The target is an ATPase from Streptomyces, possibly a single domain of it: MTDHTQQPVTITSFGYGHAPAPEATAVYDVRAHFRDPHVDPALRHQTAESPDVFATVMNTPGVAALVDCIVHTVFSYRAGPTPAPITIAIGCVGGRHRSAAIAIRVAQILAGAQMPATLEHRDIARPVIARPETSTGDTAPATAAGGR

The starting antibody Fv, numbered sequentially along each chain, is: VH: EVQLQESGPSLVKPSQTLSLTCSVTGDSITSAFWSWIRKFPGNKLEYMGYIMSNGITFYHPSLKSRISITRDTSKNQYYLQLNSVTTEDTATYYCARYYLDYWGQGTSVTVSS VL: DIVLTQSPATLSVTPGDSVSLSCRASQSVEHSLHWYQQKSHESPRLLIKYVSGRASGIPSRFSGSGSGTDFTLSINSVETEDFGMYFCQQDFKNPHTFGGGTKLEIK

All structures and outcomes are computational predictions, untested by experiment.

The first design mutates heavy phenylalanine 33, which packs on target Asp68, to valine, and light lysine 49, which grazes target Ala55 and Asn59, to arginine. Per the model, the pair probably lowers affinity sharply. No reliable pose emerges, though valine may be too short to replace the ring. The starting antibody remains the template.

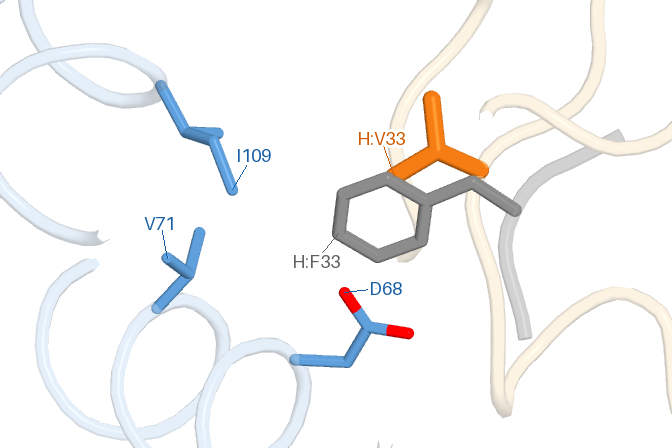
Heavy phenylalanine 33 to valine near target Asp68, Val71 and Ile109, with the old side chain gray, the new orange and the target blue. Throughout, dashed lines are the polar contacts of just the one model drawn; the text counts only contacts that most of the models share.

Next, heavy tyrosine 99 and light tyrosine 50 both become arginine. The first packs on target Ala64 and Asp68, hydrogen-bonding to Asp68; the second lies against target Phe54, Ala55, Met58 and Arg105, hydrogen-bonding to Arg105. The predicted verdict is a severely impaired binder. Its placement is uncertain, and repulsion between light Arg50 and target Arg105 may contribute.

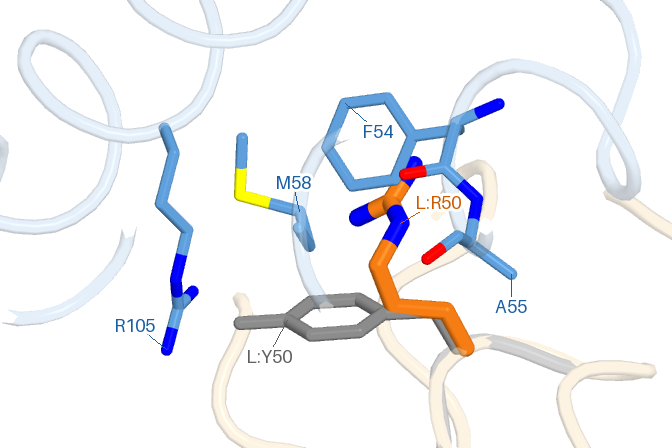
Light tyrosine 50 to arginine, overlaid on the template pose, with target Phe54, Met58 and Arg105.

Another design changes heavy asparagine 54, which rests on target His72, to leucine, and light glycine 53, at the fringe of target Ala55 and Asn59, to serine. Against the template, computed affinity falls steeply. The model cannot place the antibody with confidence, and the modest original contacts do not explain why.

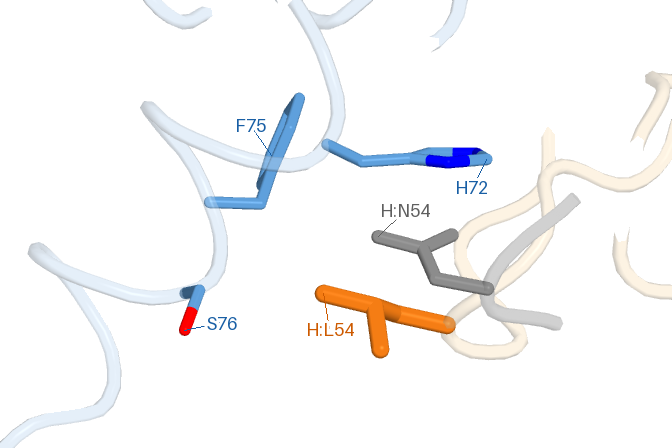
Heavy asparagine 54 to leucine, with target His72, Phe75 and Ser76.

Heavy serine 53, which brushes target His72, is mutated to leucine, alongside heavy tyrosine 99, the partner of target Ala64 and Asp68, to isoleucine. The model suggests lower affinity. Heavy Leu53 packs on His72 and neighbouring residues gain packing, but heavy Ile99 makes no stable contact. Losing the tyrosine's ring and hydrogen bond probably outweighs the gains.

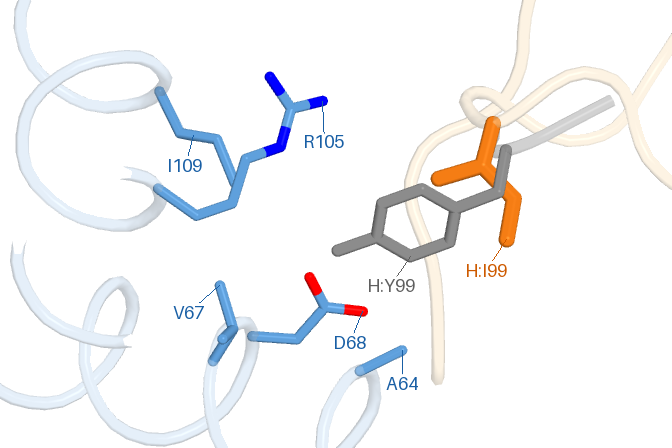
Heavy tyrosine 99 to isoleucine, with target Ala64, Asp68 and Ile109.

Heavy tyrosine 99 to serine is then paired with light tyrosine 50 to arginine, replacing the rings on target Asp68 and Arg105, respectively. The prediction is a much poorer binder. No dependable pose results; serine keeps a hydroxyl but probably lacks the reach to use it.

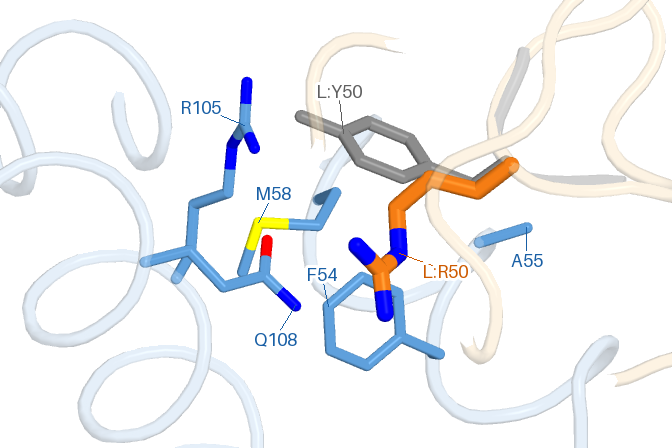
Light tyrosine 50 to arginine, superimposed on the template pose, with target Phe54, Arg105 and Gln108.

The next design takes light lysine 49, a framework residue skirting target Ala55 and Asn59, to glycine, and light phenylalanine 92, which packs on target Gln108, to alanine. Relative to the template, predicted affinity rises. Both new residues make only glancing contact. Heavy Phe33 gains packing on target His72, heavy Met52 reaches target Ala113 and heavy Tyr50 hydrogen-bonds to the target Gly112 backbone, while some packing elsewhere disappears. Removing bulk may let the antibody settle differently. This design becomes the template.

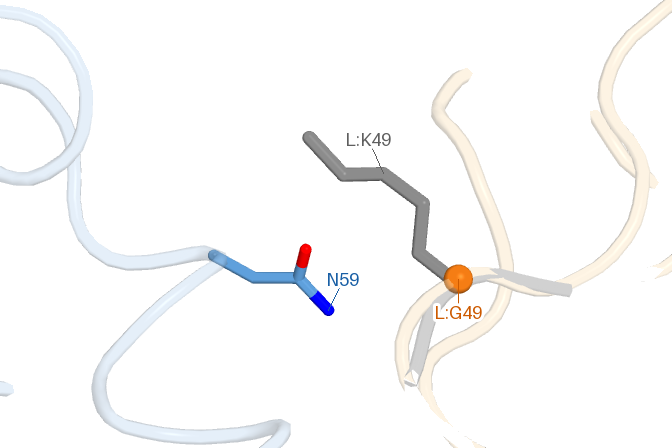
Light lysine 49 to glycine, with target Asn59.

Heavy tyrosine 50, now bonded to the target Gly112 backbone, is changed to threonine, and light serine 32, hydrogen-bonded to target Gln108, to glutamine. According to the model, affinity probably drops substantially. The binding mode is unresolved: threonine may be too short, or glutamine too long, to preserve these bonds.

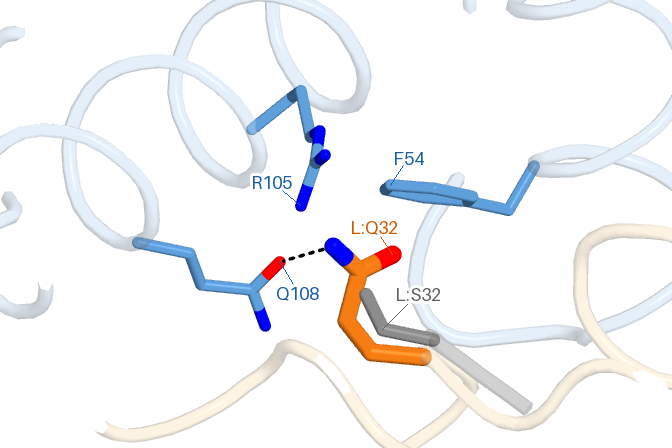
Light serine 32 to glutamine, with target Phe54, Arg105 and Gln108.

In CDR-H2, heavy serine 53, which now packs on and hydrogen-bonds to target His72, becomes glycine, and heavy isoleucine 56, which skims target Ala113 and Met115, becomes valine. The computed verdict is an improved binder. Heavy Gly53 bonds to His72 through its backbone, and heavy Val56 packs on target Phe75. Heavy Tyr98 gains target Ile109, although the heavy Tyr50 bond is lost. Smaller residues plausibly fit the loop more closely against the helix. Both mutations enter the template.

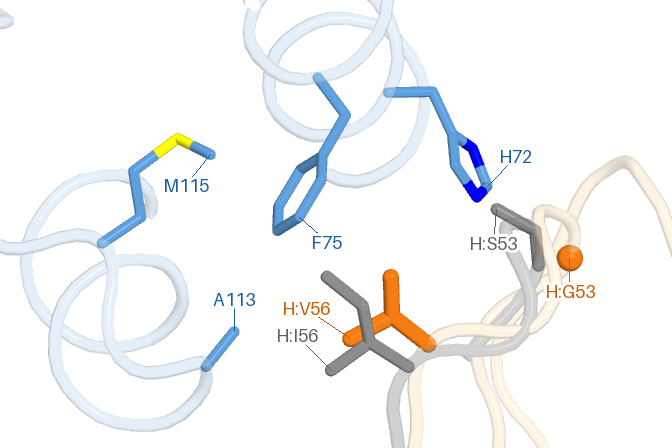
Heavy serine 53 to glycine and isoleucine 56 to valine, with target His72, Phe75, Ala113 and Met115.

Heavy tyrosine 98, resting on target Ile109, is mutated to methionine, together with light tyrosine 50, beside target Phe54 and Arg105, to arginine. With the template as baseline, modelled affinity is far lower, and no credible pose is found. Light Arg50 is common to three such results, which implicates it, although it never appears alone.

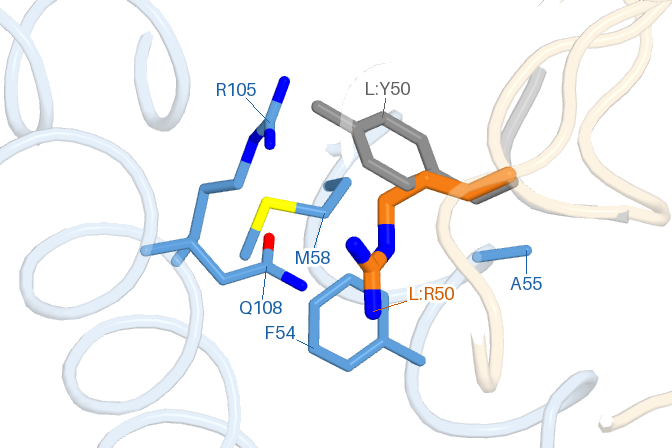
Light tyrosine 50 to arginine, placed on the template pose, with target Phe54, Met58 and Arg105.

A further design changes heavy threonine 30, marginally contacting target His72, to leucine, and heavy phenylalanine 33, now packed on target Asp68, Val71, His72 and Ile109, to tyrosine. The model indicates a likely loss of affinity. Heavy Leu30 stays peripheral, while heavy Tyr33 bonds to the Asp68 backbone but loses Ile109. This partly nonpolar site may prefer a ring without a hydroxyl.

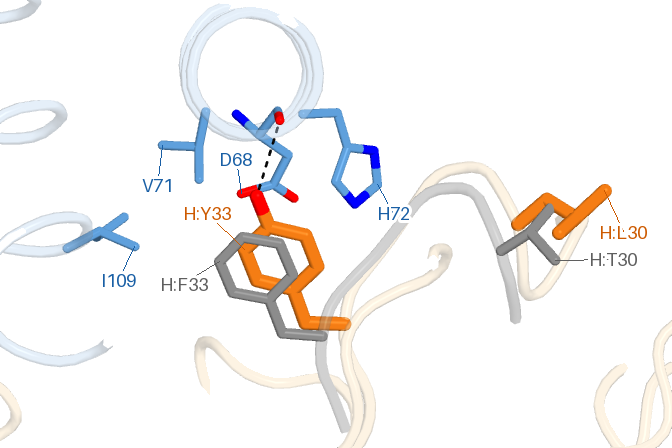
Heavy threonine 30 to leucine and phenylalanine 33 to tyrosine, with target Asp68, Val71, His72 and Ile109.

Light histidine 31 to arginine is combined with light asparagine 94 to aspartate. The histidine bonds to the backbone of target Ala48 and Glu49 and packs on target Glu49, Ser50, Pro51 and Phe54; the asparagine packs on target Gly112 and bonds to its backbone. The predicted result is a greatly impaired binder. Light Arg31 contacts only Pro51 and Phe54, bonding to the Pro51 backbone, and light Ser52 loses its bond to target Asp52. Light Asp94 keeps its packing but loses its hydrogen bond, probably because aspartate cannot donate one.

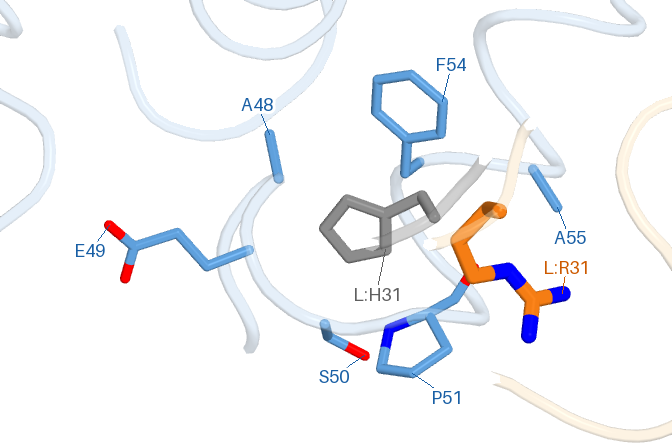
Light histidine 31 to arginine, with target Ala48, Glu49, Pro51 and Phe54.

Heavy alanine 32, just within reach of target Asp68 and His72, becomes arginine, and light valine 51, on target Pro51, becomes isoleucine. Compared with the template, expected affinity increases. Heavy Arg32 packs on target Ala65 and forms a salt bridge with Asp68, while light Ile51 retains Pro51. Heavy Tyr99 also gains target Ile109. The charge pairing is a plausible cause, though neither mutation is tested alone. Both are carried forward.

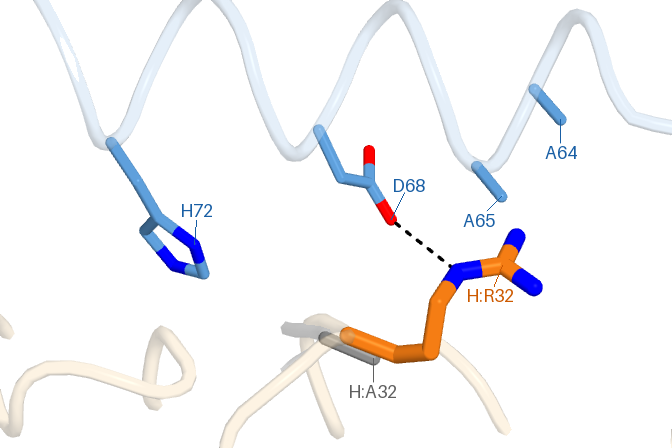
Heavy alanine 32 to arginine, with target Ala64, Ala65, Asp68 and His72.

Heavy tyrosine 99, still hydrogen-bonded to target Asp68, is changed to phenylalanine, and light aspartate 91, salt-bridged to target Arg105, to threonine. Per the model, affinity probably declines markedly. The pose is indeterminate, perhaps because the pair removes polar partners from two charged target residues at once.

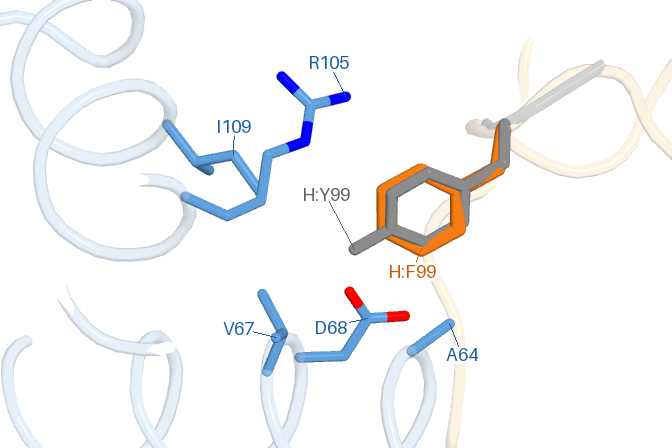
Heavy tyrosine 99 to phenylalanine, overlaid on the template pose, with target Ala64, Asp68 and Ile109.

Light tyrosine 50, spanning target Phe54, Ala55, Met58 and Arg105, is mutated to methionine, and light arginine 54, grazing target Asn59, to glutamine. The modelled verdict is a roughly equivalent binder. Light Met50 keeps the packing without the Arg105 hydrogen bond, and light Gln54 bonds to Asn59 through its backbone. Packing may therefore matter more here than the hydroxyl. The template is unchanged.

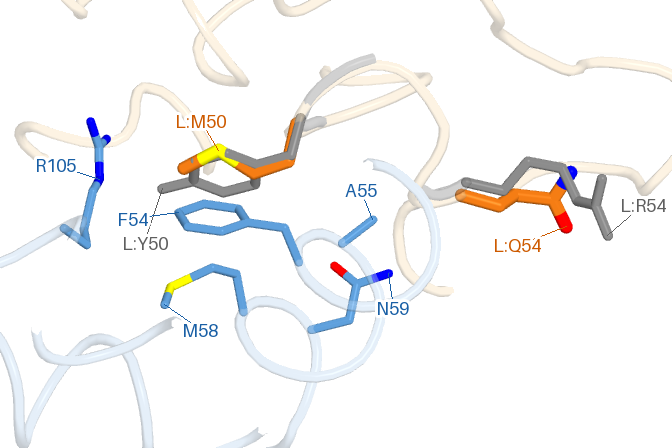
Light tyrosine 50 to methionine and arginine 54 to glutamine, with target Phe54, Met58, Asn59 and Arg105.

Light tyrosine 50, on that same patch, is also changed to glutamate, with light isoleucine 51, on target Pro51, to leucine. Against the template, predicted affinity falls greatly. Light Glu50 forms a salt bridge with target Arg105 and light Leu51 keeps Pro51, but light Glu30 and His31 each lose a hydrogen bond. Placing a charge against target Phe54 and Met58 probably costs more than the bridge returns.

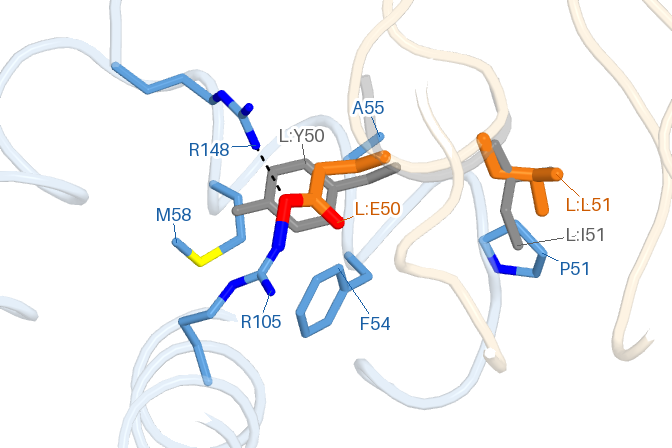
Light tyrosine 50 to glutamate and isoleucine 51 to leucine, with target Pro51, Phe54, Met58 and Arg105.

The best design overall carries heavy Arg32, Gly53 and Val56 with light Gly49, Ile51 and Ala92. It has a confidently modelled interface and is predicted to bind far better than the starting antibody.

Its sequence is: VH: EVQLQESGPSLVKPSQTLSLTCSVTGDSITSRFWSWIRKFPGNKLEYMGYIMGNGVTFYHPSLKSRISITRDTSKNQYYLQLNSVTTEDTATYYCARYYLDYWGQGTSVTVSS VL: DIVLTQSPATLSVTPGDSVSLSCRASQSVEHSLHWYQQKSHESPRLLIGYISGRASGIPSRFSGSGSGTDFTLSINSVETEDFGMYFCQQDAKNPHTFGGGTKLEIK

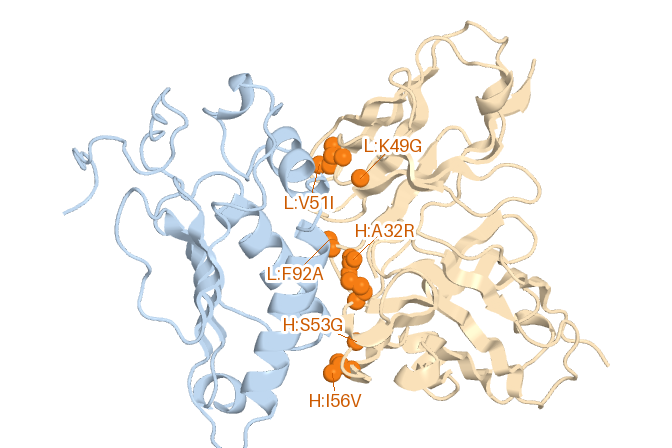
The final complex, with the target pale blue, the antibody pale orange and the mutated side chains as orange spheres.

The predictions, all from paired mutations, favor matching partners for two target charges: heavy Arg32 and Tyr99 at Asp68, and light Asp91 at Arg105. They favor a large, uncharged side chain at light 50 over target Phe54 and Met58, phenylalanine at heavy 33 against target Val71 and His72, and hydrogen bonding from light His31, Ser32 and Asn94. Smaller residues appear to suit heavy 53 and 56 and light 49 and 92. The changes to avoid are either charge at light 50, replacement of heavy Tyr99, and new polar contacts that come at the expense of established packing.